The target was an HTH TetR-type domain-containing protein from Bacteroidota, and the sequence used may represent only one domain of it. The site examined was a largely helical surface bearing both hydrophobic and charged side chains.

Target sequence: MDQKKLELLERASAVFMKYGLKSVTMDDLCREIGVSKKTIYKYFEDKNDLIATIIQFKIEVDKQACDMCTQGADNAIESLINISKFVIEQLKNVNPAVFRDLHKHYPAAAKLMNDHKWEFVLANIRENIVRGMSENLYRKTLNPDIISRYYVSGMDAIMDGQVYPYPEFKTDEVLTEILRFHIRGLANDNGITYLKEHFNREINE

Starting nanobody (VHH): QVQLVESGGGLVQAGGSLRLSCAASGFKGTPLMAAWYRQAPGKEREWVAAIFASGIDFKYADSVKGRFTISRDNAKNTVYLQMNSLKPEDTAVYYCYVVNHFFYWGQGTQVTVSA

Predicted structure:
């Protein structure tokens, strides 16, 4: 990717994630990041193109982080915790309006995110469950197909903004609670022992 | 402007050591994750080592465990890869990879290990 295009994409992404998608016009964006409309339109056809490009880039980041956390992990628990910490931190400063704006006003970009969740993310959660069962860290009686769908659908509820209204519920805090609940529901006695020995109370409780 | 400046590559004999550095500038705060990748001629780029913001979660590819150490200096916003007991198969271009709320690649630094 062109280095200038990447720079503009990063700076645009930061503005949209802070303020929401709909509320920030291309004029507002250009003013905020200090570039001309001519400069930004050299690389992006319109606001829809810019937003879809940002979403594609974030999906690529998520895939790469997942691959690193999986390849570098000694077991399924470590893999799950490391990718979950990454995702939680990525979402920590995202204005919840971004998800609502995405679904209401940017259907092409929303489809990219939804397909990512129900294809890549679903597959990875399922594979994690199977791995942990084979490693004798997760309960043998789990149904990976059911539990993975439960987890992914729960992520939709968090992003919806109706079930956990912001600012009463902070996205990173909700995600952390869901992670704790999920991993305790998966883990057998060996898994619980591993959690207690290798992770602090924030994760293992 | 986010910039990654890699250094420390070069030519070394088998059994030798090198220390790679990746100085990151233009970031707000500490990167969430930093990693080293490498690409040997005619091969796909492969992950080598990663370090998370906490500094506690060190991860290494099996091929380099026990020989390579990743570390970071948060004050200098710099990531290091200490490479010991180098082998000819470690010959590659080594790339720094840094993630905050976006991701960035360095330009790469050549490491050549002669028999």
């Amino acid at each position: 990717m062109d280095q200038k295009k990447l720079e503009l994409l990063e700076r645009a992404s930061a503005v949209f994630m802070k303020y929401g998608l709909k509320s920030v016009t291309m004029d507002d964006l250009c003013r905020e990041i200090g570039v001309s409309k001519k400069t930004i339109y050299k690389y992006f056809e319109d606001k829809n193109d810019l937003i879809a490009t940002i979403i594609q880039f974030k999906i690529e980041v998520d895939k790469q982080a997942c691959d690193m956390c999986t390849q570098g992990a000694d077991n399924a628990i470590e893999s799950l915790i490391n990718i979950s910490k990454f995702v939680i931190e990525q979402l920590k400063n995202v204005n919840p309006a971004v998800f609502r704006d995405l679904h209401k006003h940017y259907p092409a970009a929303a489809k990219l995110m939804n397909d990512h969740k129900w294809e890549f993310v679903l597959a990875n959660i399922r594979e994690n469950i199977v791995r942990g069962m084979s490693e004798n860290l997760y309960r043998k009686t789990l149904n990976p197909d059911i539990i993975s769908r439960y987890y992914v659908s729960g992520m939709d509820a968090i992003m919806d903004g109706q079930v956990y209204p912001y600012p009463e519920f902070k996205t990173d805090e909700v995600l952390t609670e869901i992670l704790r609940f999920h991993i305790r529901g998966l883990a057998n006695d060996n898994g619980i022992t591993y959690l207690k020995e290798h992770f602090n109370r924030e994760i293992n409780e | 402007q986010v910039q990654l400046v890699e250094s420390g590559g070069g030519l070394v004999q088998a059994g030798g050591s090198l220390r790679l550095s990746c100085a990151a500038s233009g970031f707000k705060g500490t990167p969430l994750m930093a990693a080293w990748y490498r690409q040997a001629p005619g091969k796909e780029r492969e992950w080598v080592a990663a370090i998370f913001a906490s500094g506690i979660d060190f991860k290494y590819a099996d091929s380099v465990k026990g020989r390579f150490t990743i570390s970071r200096d948060n004050a200098k916003n710099t990531v290091y890869l200490q490479m010991n007991s180098l082998k000819p198969e470690d010959t590659a271009v080594y790339y720094c990879y840094v993630v905050n709320h976006f991701f960035y690649w360095g330009q790469g630094t050549q490491v050549t290990v002669s028999a």

Residues were numbered sequentially along each chain, without an antibody numbering scheme. All structures and binding effects here were computed and would need experiments to confirm them. Each round was compared with the best design so far, called the reference.

## Round 1: F102W

The first swap, F102W, lay in the binder's CDR3. The starting design had no reliable pose, so Phe102 had no assignable contacts. Predicted affinity improved with F102W, and this variant became the reference.

Trp102 rested against target Leu9, Glu10, Ser13, Ile54, Phe57 and Lys58. The broader indole ring probably covered this partly hydrophobic patch more fully, giving the loop an anchor.

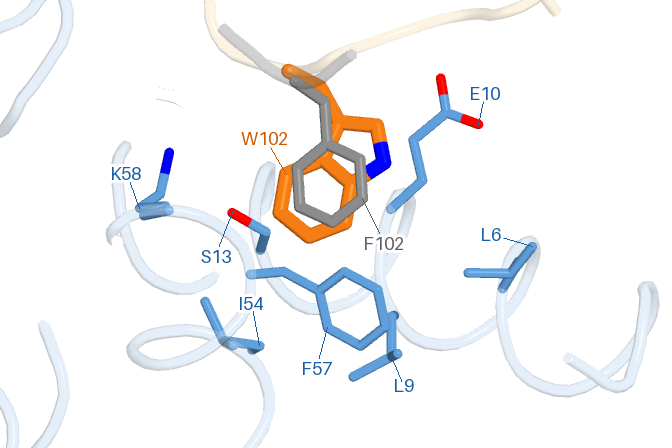
F102W beside target Leu6, Leu9, Glu10, Ser13, Ile54, Phe57 and Lys58, with the old side chain gray, the new one orange and target residues blue. The close-ups each come from a single predicted structure, whose polar contacts are dashed; the text goes by what most predictions agree on, which may be fewer bonds.

## Round 2: I56Y

I56Y replaced a CDR2 isoleucine that had no consistent contact with the target. As a result of the swap, predicted affinity fell, and the reference was kept.

Tyr56 found no lasting partner either, so the contacts did not explain the loss.

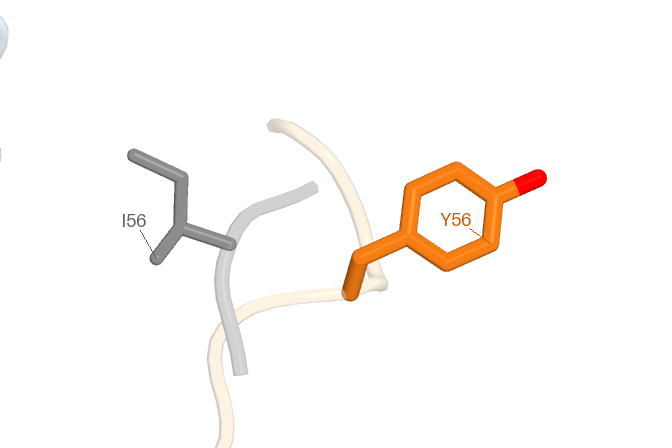
I56Y, with the old binder laid onto the new pose and no target residue near enough to draw.

## Round 3: V99D

V99D put a carboxylate in CDR3, where Val99 had touched target Val61 and Phe86. The consequence for modelled binding was a large loss, and the swap was dropped.

The variant could not be placed reliably on the target. Burying a charge against nonpolar side chains costs hydration with little in return, which was the likely problem.

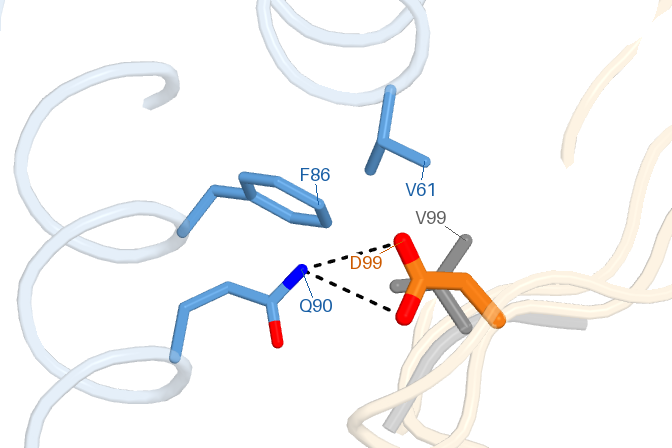
V99D with target Val61, Phe86 and Gln90.

## Round 4: A53V/F103V

A53V/F103V changed two loops. Ala53 in CDR2 had no regular target contact, while Phe103 in CDR3 lay against target Phe57 and Val61. Predicted binding with the pair worsened, and neither swap was retained.

No dependable pose emerged. Removing the ring may have left a hydrophobic patch uncovered, but the extra bulk at position 53 could also have been responsible.

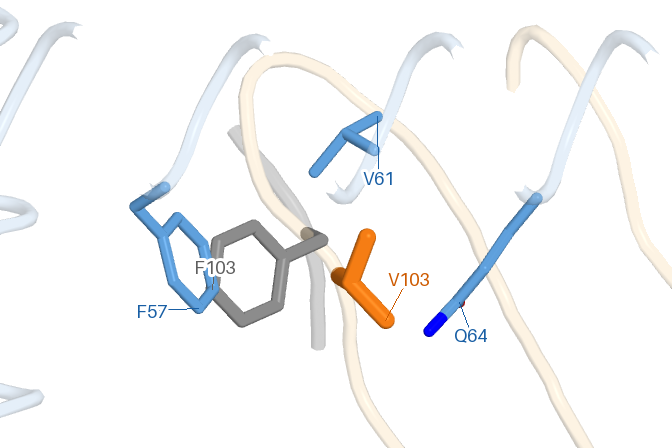
F103V with target Phe57, Val61 and Gln64.

## Round 5: L32T/S54A

L32T/S54A altered CDR1 Leu32, which contacted target Phe86, Glu89 and Gln90, and CDR2 Ser54, which had no persistent partner. For this variant, predicted binding improved greatly, and it became the reference, with Trp102 still in place.

Thr32 stayed against Phe86 and Gln90 and added a hydrogen bond to Gln90, while Ala54 met Glu89. Elsewhere, binder Phe52 reached target Phe86, the backbone of binder Asn100 hydrogen-bonded to Gln90, and binder His101 touched target Ala14. The smaller side chains may have let the loops settle closer, although neither swap could be credited alone.

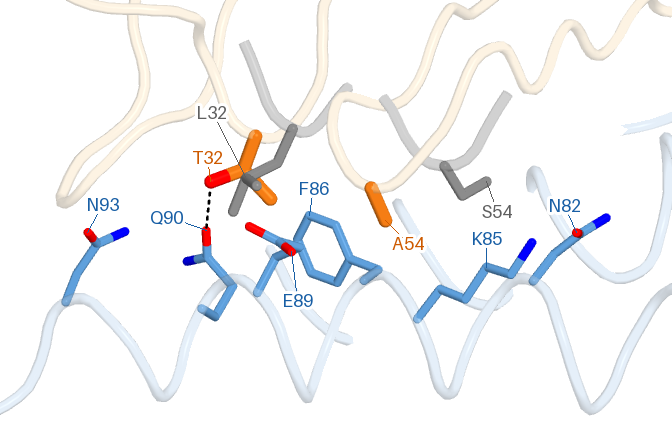
L32T/S54A with target Asn82, Lys85, Phe86, Glu89, Gln90 and Asn93.

## Round 6: T32K

T32K exchanged the CDR1 threonine, with its Phe86 contact and Gln90 hydrogen bond, for a long cationic side chain. The swap made computed binding much weaker and was discarded.

Lys32 formed a salt bridge with target Glu89 but gave up Phe86 and Gln90, and the backbone bond from binder Asn100 to Gln90 disappeared. An ion pair was apparently poor compensation for the close fit around Gln90.

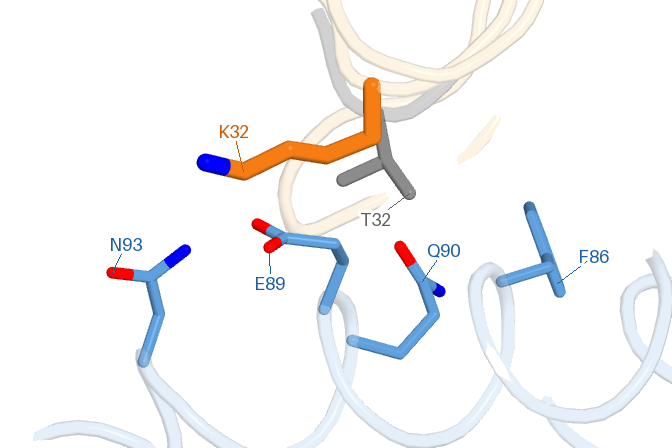
T32K with target Phe86, Glu89, Gln90 and Asn93.

## Round 7: F52T

F52T removed a CDR2 ring that sat against target Cys69 and Phe86. Predicted affinity was severely compromised, so Phe52 stayed.

The model no longer settled on a pose. Threonine was probably too short and polar to fill the hydrophobic space between those residues.

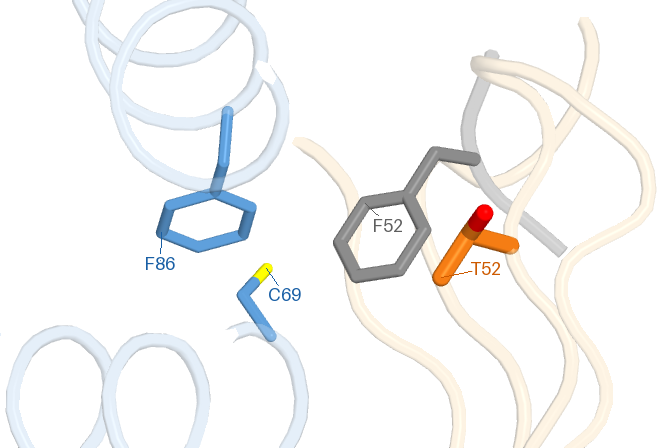
F52T with target Cys69 and Phe86.

## Round 8: V99I

V99I added one carbon to the CDR3 valine that touched target Val61 and Phe86. With this swap, predicted affinity dropped sharply, and the reference stood.

Ile99 kept both partners. Binder Met33 gained target Ala65 and binder Tyr97 gained target Met68, but binder Phe52 lost Phe86. The added bulk may have shifted the surrounding packing. Together with V99D, this suggested a position sensitive to both size and charge.

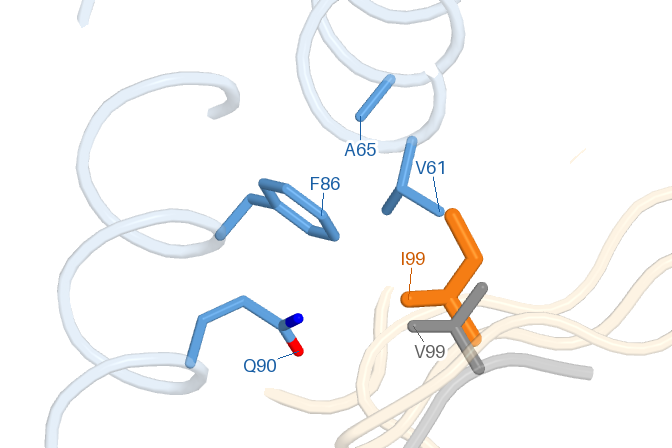
V99I with target Val61, Ala65, Phe86 and Gln90.

## Round 9: Y104N

Y104N shortened CDR3 Tyr104, which lay along target Glu10 and hydrogen-bonded to it. The modelled consequence was far poorer binding, and the swap was not carried forward.

The complex had no trustworthy pose. Asparagine can donate hydrogen bonds too, but it presumably lacked the reach and flat surface of tyrosine.

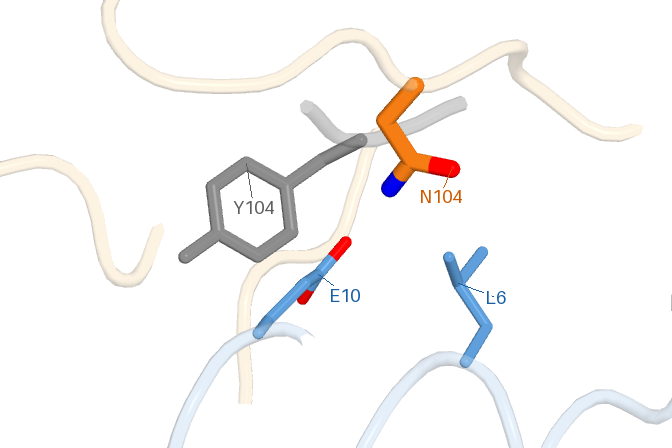
Y104N with target Leu6 and Glu10.

## Round 10: M33Q

M33Q placed an amide in CDR1, where Met33 contacted target Met68 and Phe86. Binding with M33Q was predicted to worsen substantially, leaving the reference unchanged.

A reliable pose was again missing. Glutamine is similar in length to methionine, so its polarity in a hydrophobic setting was the more plausible cause.

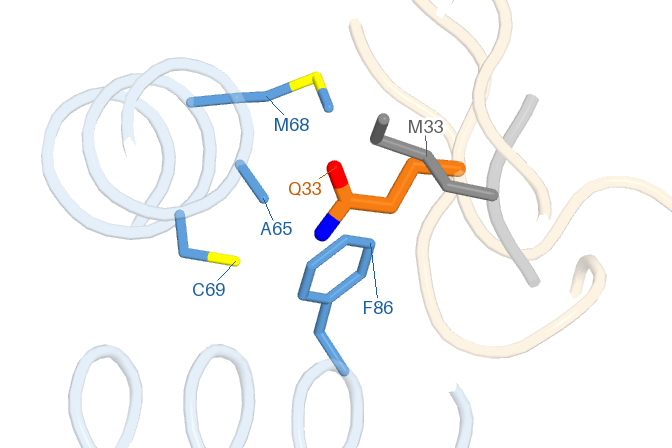
M33Q with target Ala65, Met68, Cys69 and Phe86.

## Round 11: F58T

F58T replaced CDR2 Phe58, which made no sustained contact with the target. For this variant, predicted binding persisted about unchanged, and the reference was retained.

Thr58 also had no steady partner, while neighbouring binder Asp57 came near the like-charged target Glu78. The ring at position 58 appeared dispensable.

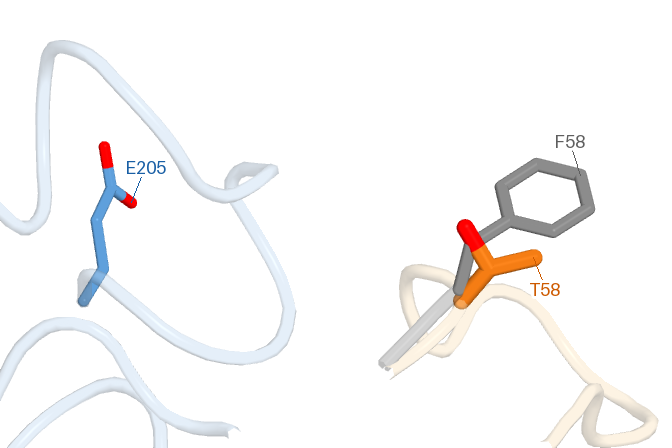
F58T with target Glu205.

## Round 12: F58D

F58D put an acidic side chain in place of the same non-contacting phenylalanine. It made predicted binding stronger and joined the earlier retained swaps in a new reference.

Asp58 had no consistent target contact, and binder Asp57 again approached Glu78, an arrangement that would normally repel. The contacts did not account for the gain. Since threonine had been neutral, loss of the ring alone seemed an insufficient explanation.

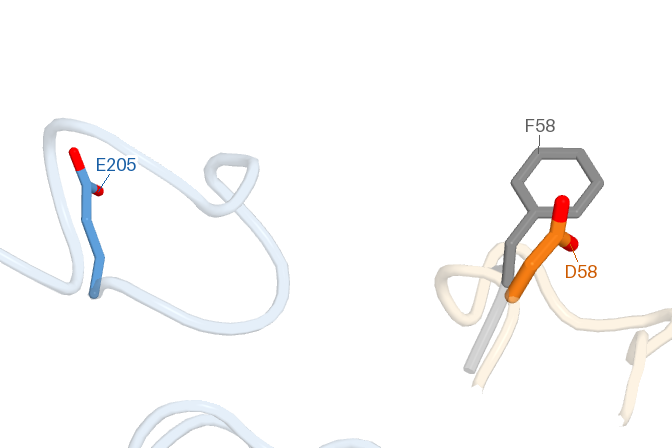
F58D with target Glu205.

## Round 13: F52Y

F52Y added a hydroxyl to the CDR2 ring that contacted target Cys69 and Phe86. Computed affinity was heavily compromised, and the swap was set aside.

Tyr52 held Cys69 but lost Phe86. Binder Ala54 also left target Glu89, and binder Ile56 left Phe86. The hydroxyl probably did not fit this nonpolar space and displaced the loop. With F52T, this pointed to a need for a ring without a polar group.

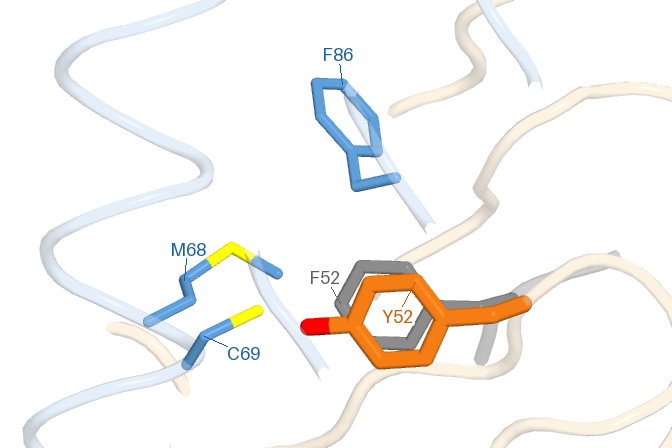
F52Y with target Met68, Cys69 and Phe86.

## Round 14: D57R

D57R reversed the charge of CDR2 Asp57, which sat near target Glu78. As a result, predicted affinity was neither appreciably gained nor lost, and Asp57 was kept.

Arg57 formed salt bridges with target Asp74 and Glu78. These pairs were probably exposed to water, which screens attraction and repulsion alike.

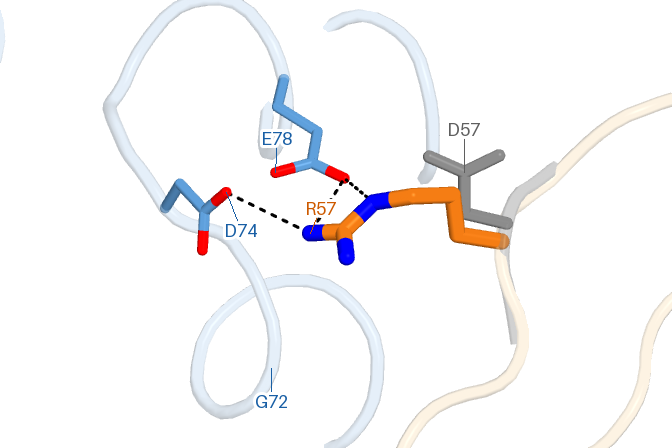
D57R with target Gly72, Asp74 and Glu78.

## Round 15: T32F

T32F introduced a ring at CDR1 Thr32, which in this reference touched target Phe86, Glu89 and Gln90 and hydrogen-bonded to Gln90. The consequence for predicted binding was a steep decline, and the swap was rejected.

Phe32 lay against Lys85, Phe86 and Glu89, without the Gln90 bond. Binder Phe52 lost Cys69 and Phe86, and binder Ala54 lost Glu89. The ring seemed to crowd out CDR2. Leucine, lysine and phenylalanine here were all larger than threonine and all lacked its hydrogen bond.

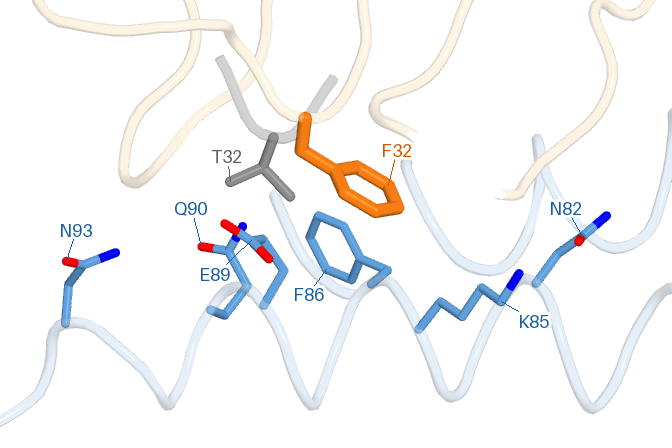
T32F with target Asn82, Lys85, Phe86, Glu89, Gln90 and Asn93.

## The resulting design

The best design was the round 12 reference, L32T/S54A/F58D/F102W. Its predicted binding was far better than that of the start, though the modelled interface was only moderately confident.

Final sequence: QVQLVESGGGLVQAGGSLRLSCAASGFKGTPTMAAWYRQAPGKEREWVAAIFAAGIDDKYADSVKGRFTISRDNAKNTVYLQMNSLKPEDTAVYYCYVVNHWFYWGQGTQVTVSA

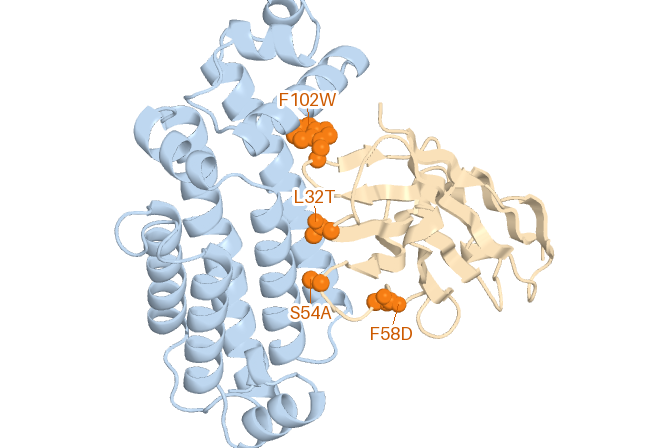
The whole final complex, with the target pale blue, the binder pale orange and side chains that differ from the start as orange spheres.

## What the predictions favored

In CDR3, the predictions favored a broad aromatic at binder position 102, with tryptophan covering target Leu9, Glu10, Ser13, Ile54 and Phe57. They also favored a compact, nonpolar Val99 against target Val61, and Tyr104 hydrogen-bonded to target Glu10. Binder Phe103 lay on Phe57 and Val61, although its contribution was never isolated.

Around target Met68, Cys69 and Phe86, the preferred binder residues were the nonpolar Met33 and Phe52. Beside them, a small hydrogen-bonding Thr32 suited target Gln90, accompanied by Ala54 against Glu89. Binder Tyr37 and Trp47 on target Met68, Tyr97 on Gln64, and the Lys59 salt bridge to Glu78 also contributed contacts but went untested. Aspartate was favored at binder position 58 for no evident reason.

The swaps to avoid, by these predictions, were polar groups at binder positions 33, 52 and 99, extra bulk at 32 and 99, a short side chain at 104, and tyrosine at 56. New salt bridges brought no predicted gain in either place they were tried, while close packing and well-placed hydrogen bonds appeared to matter more.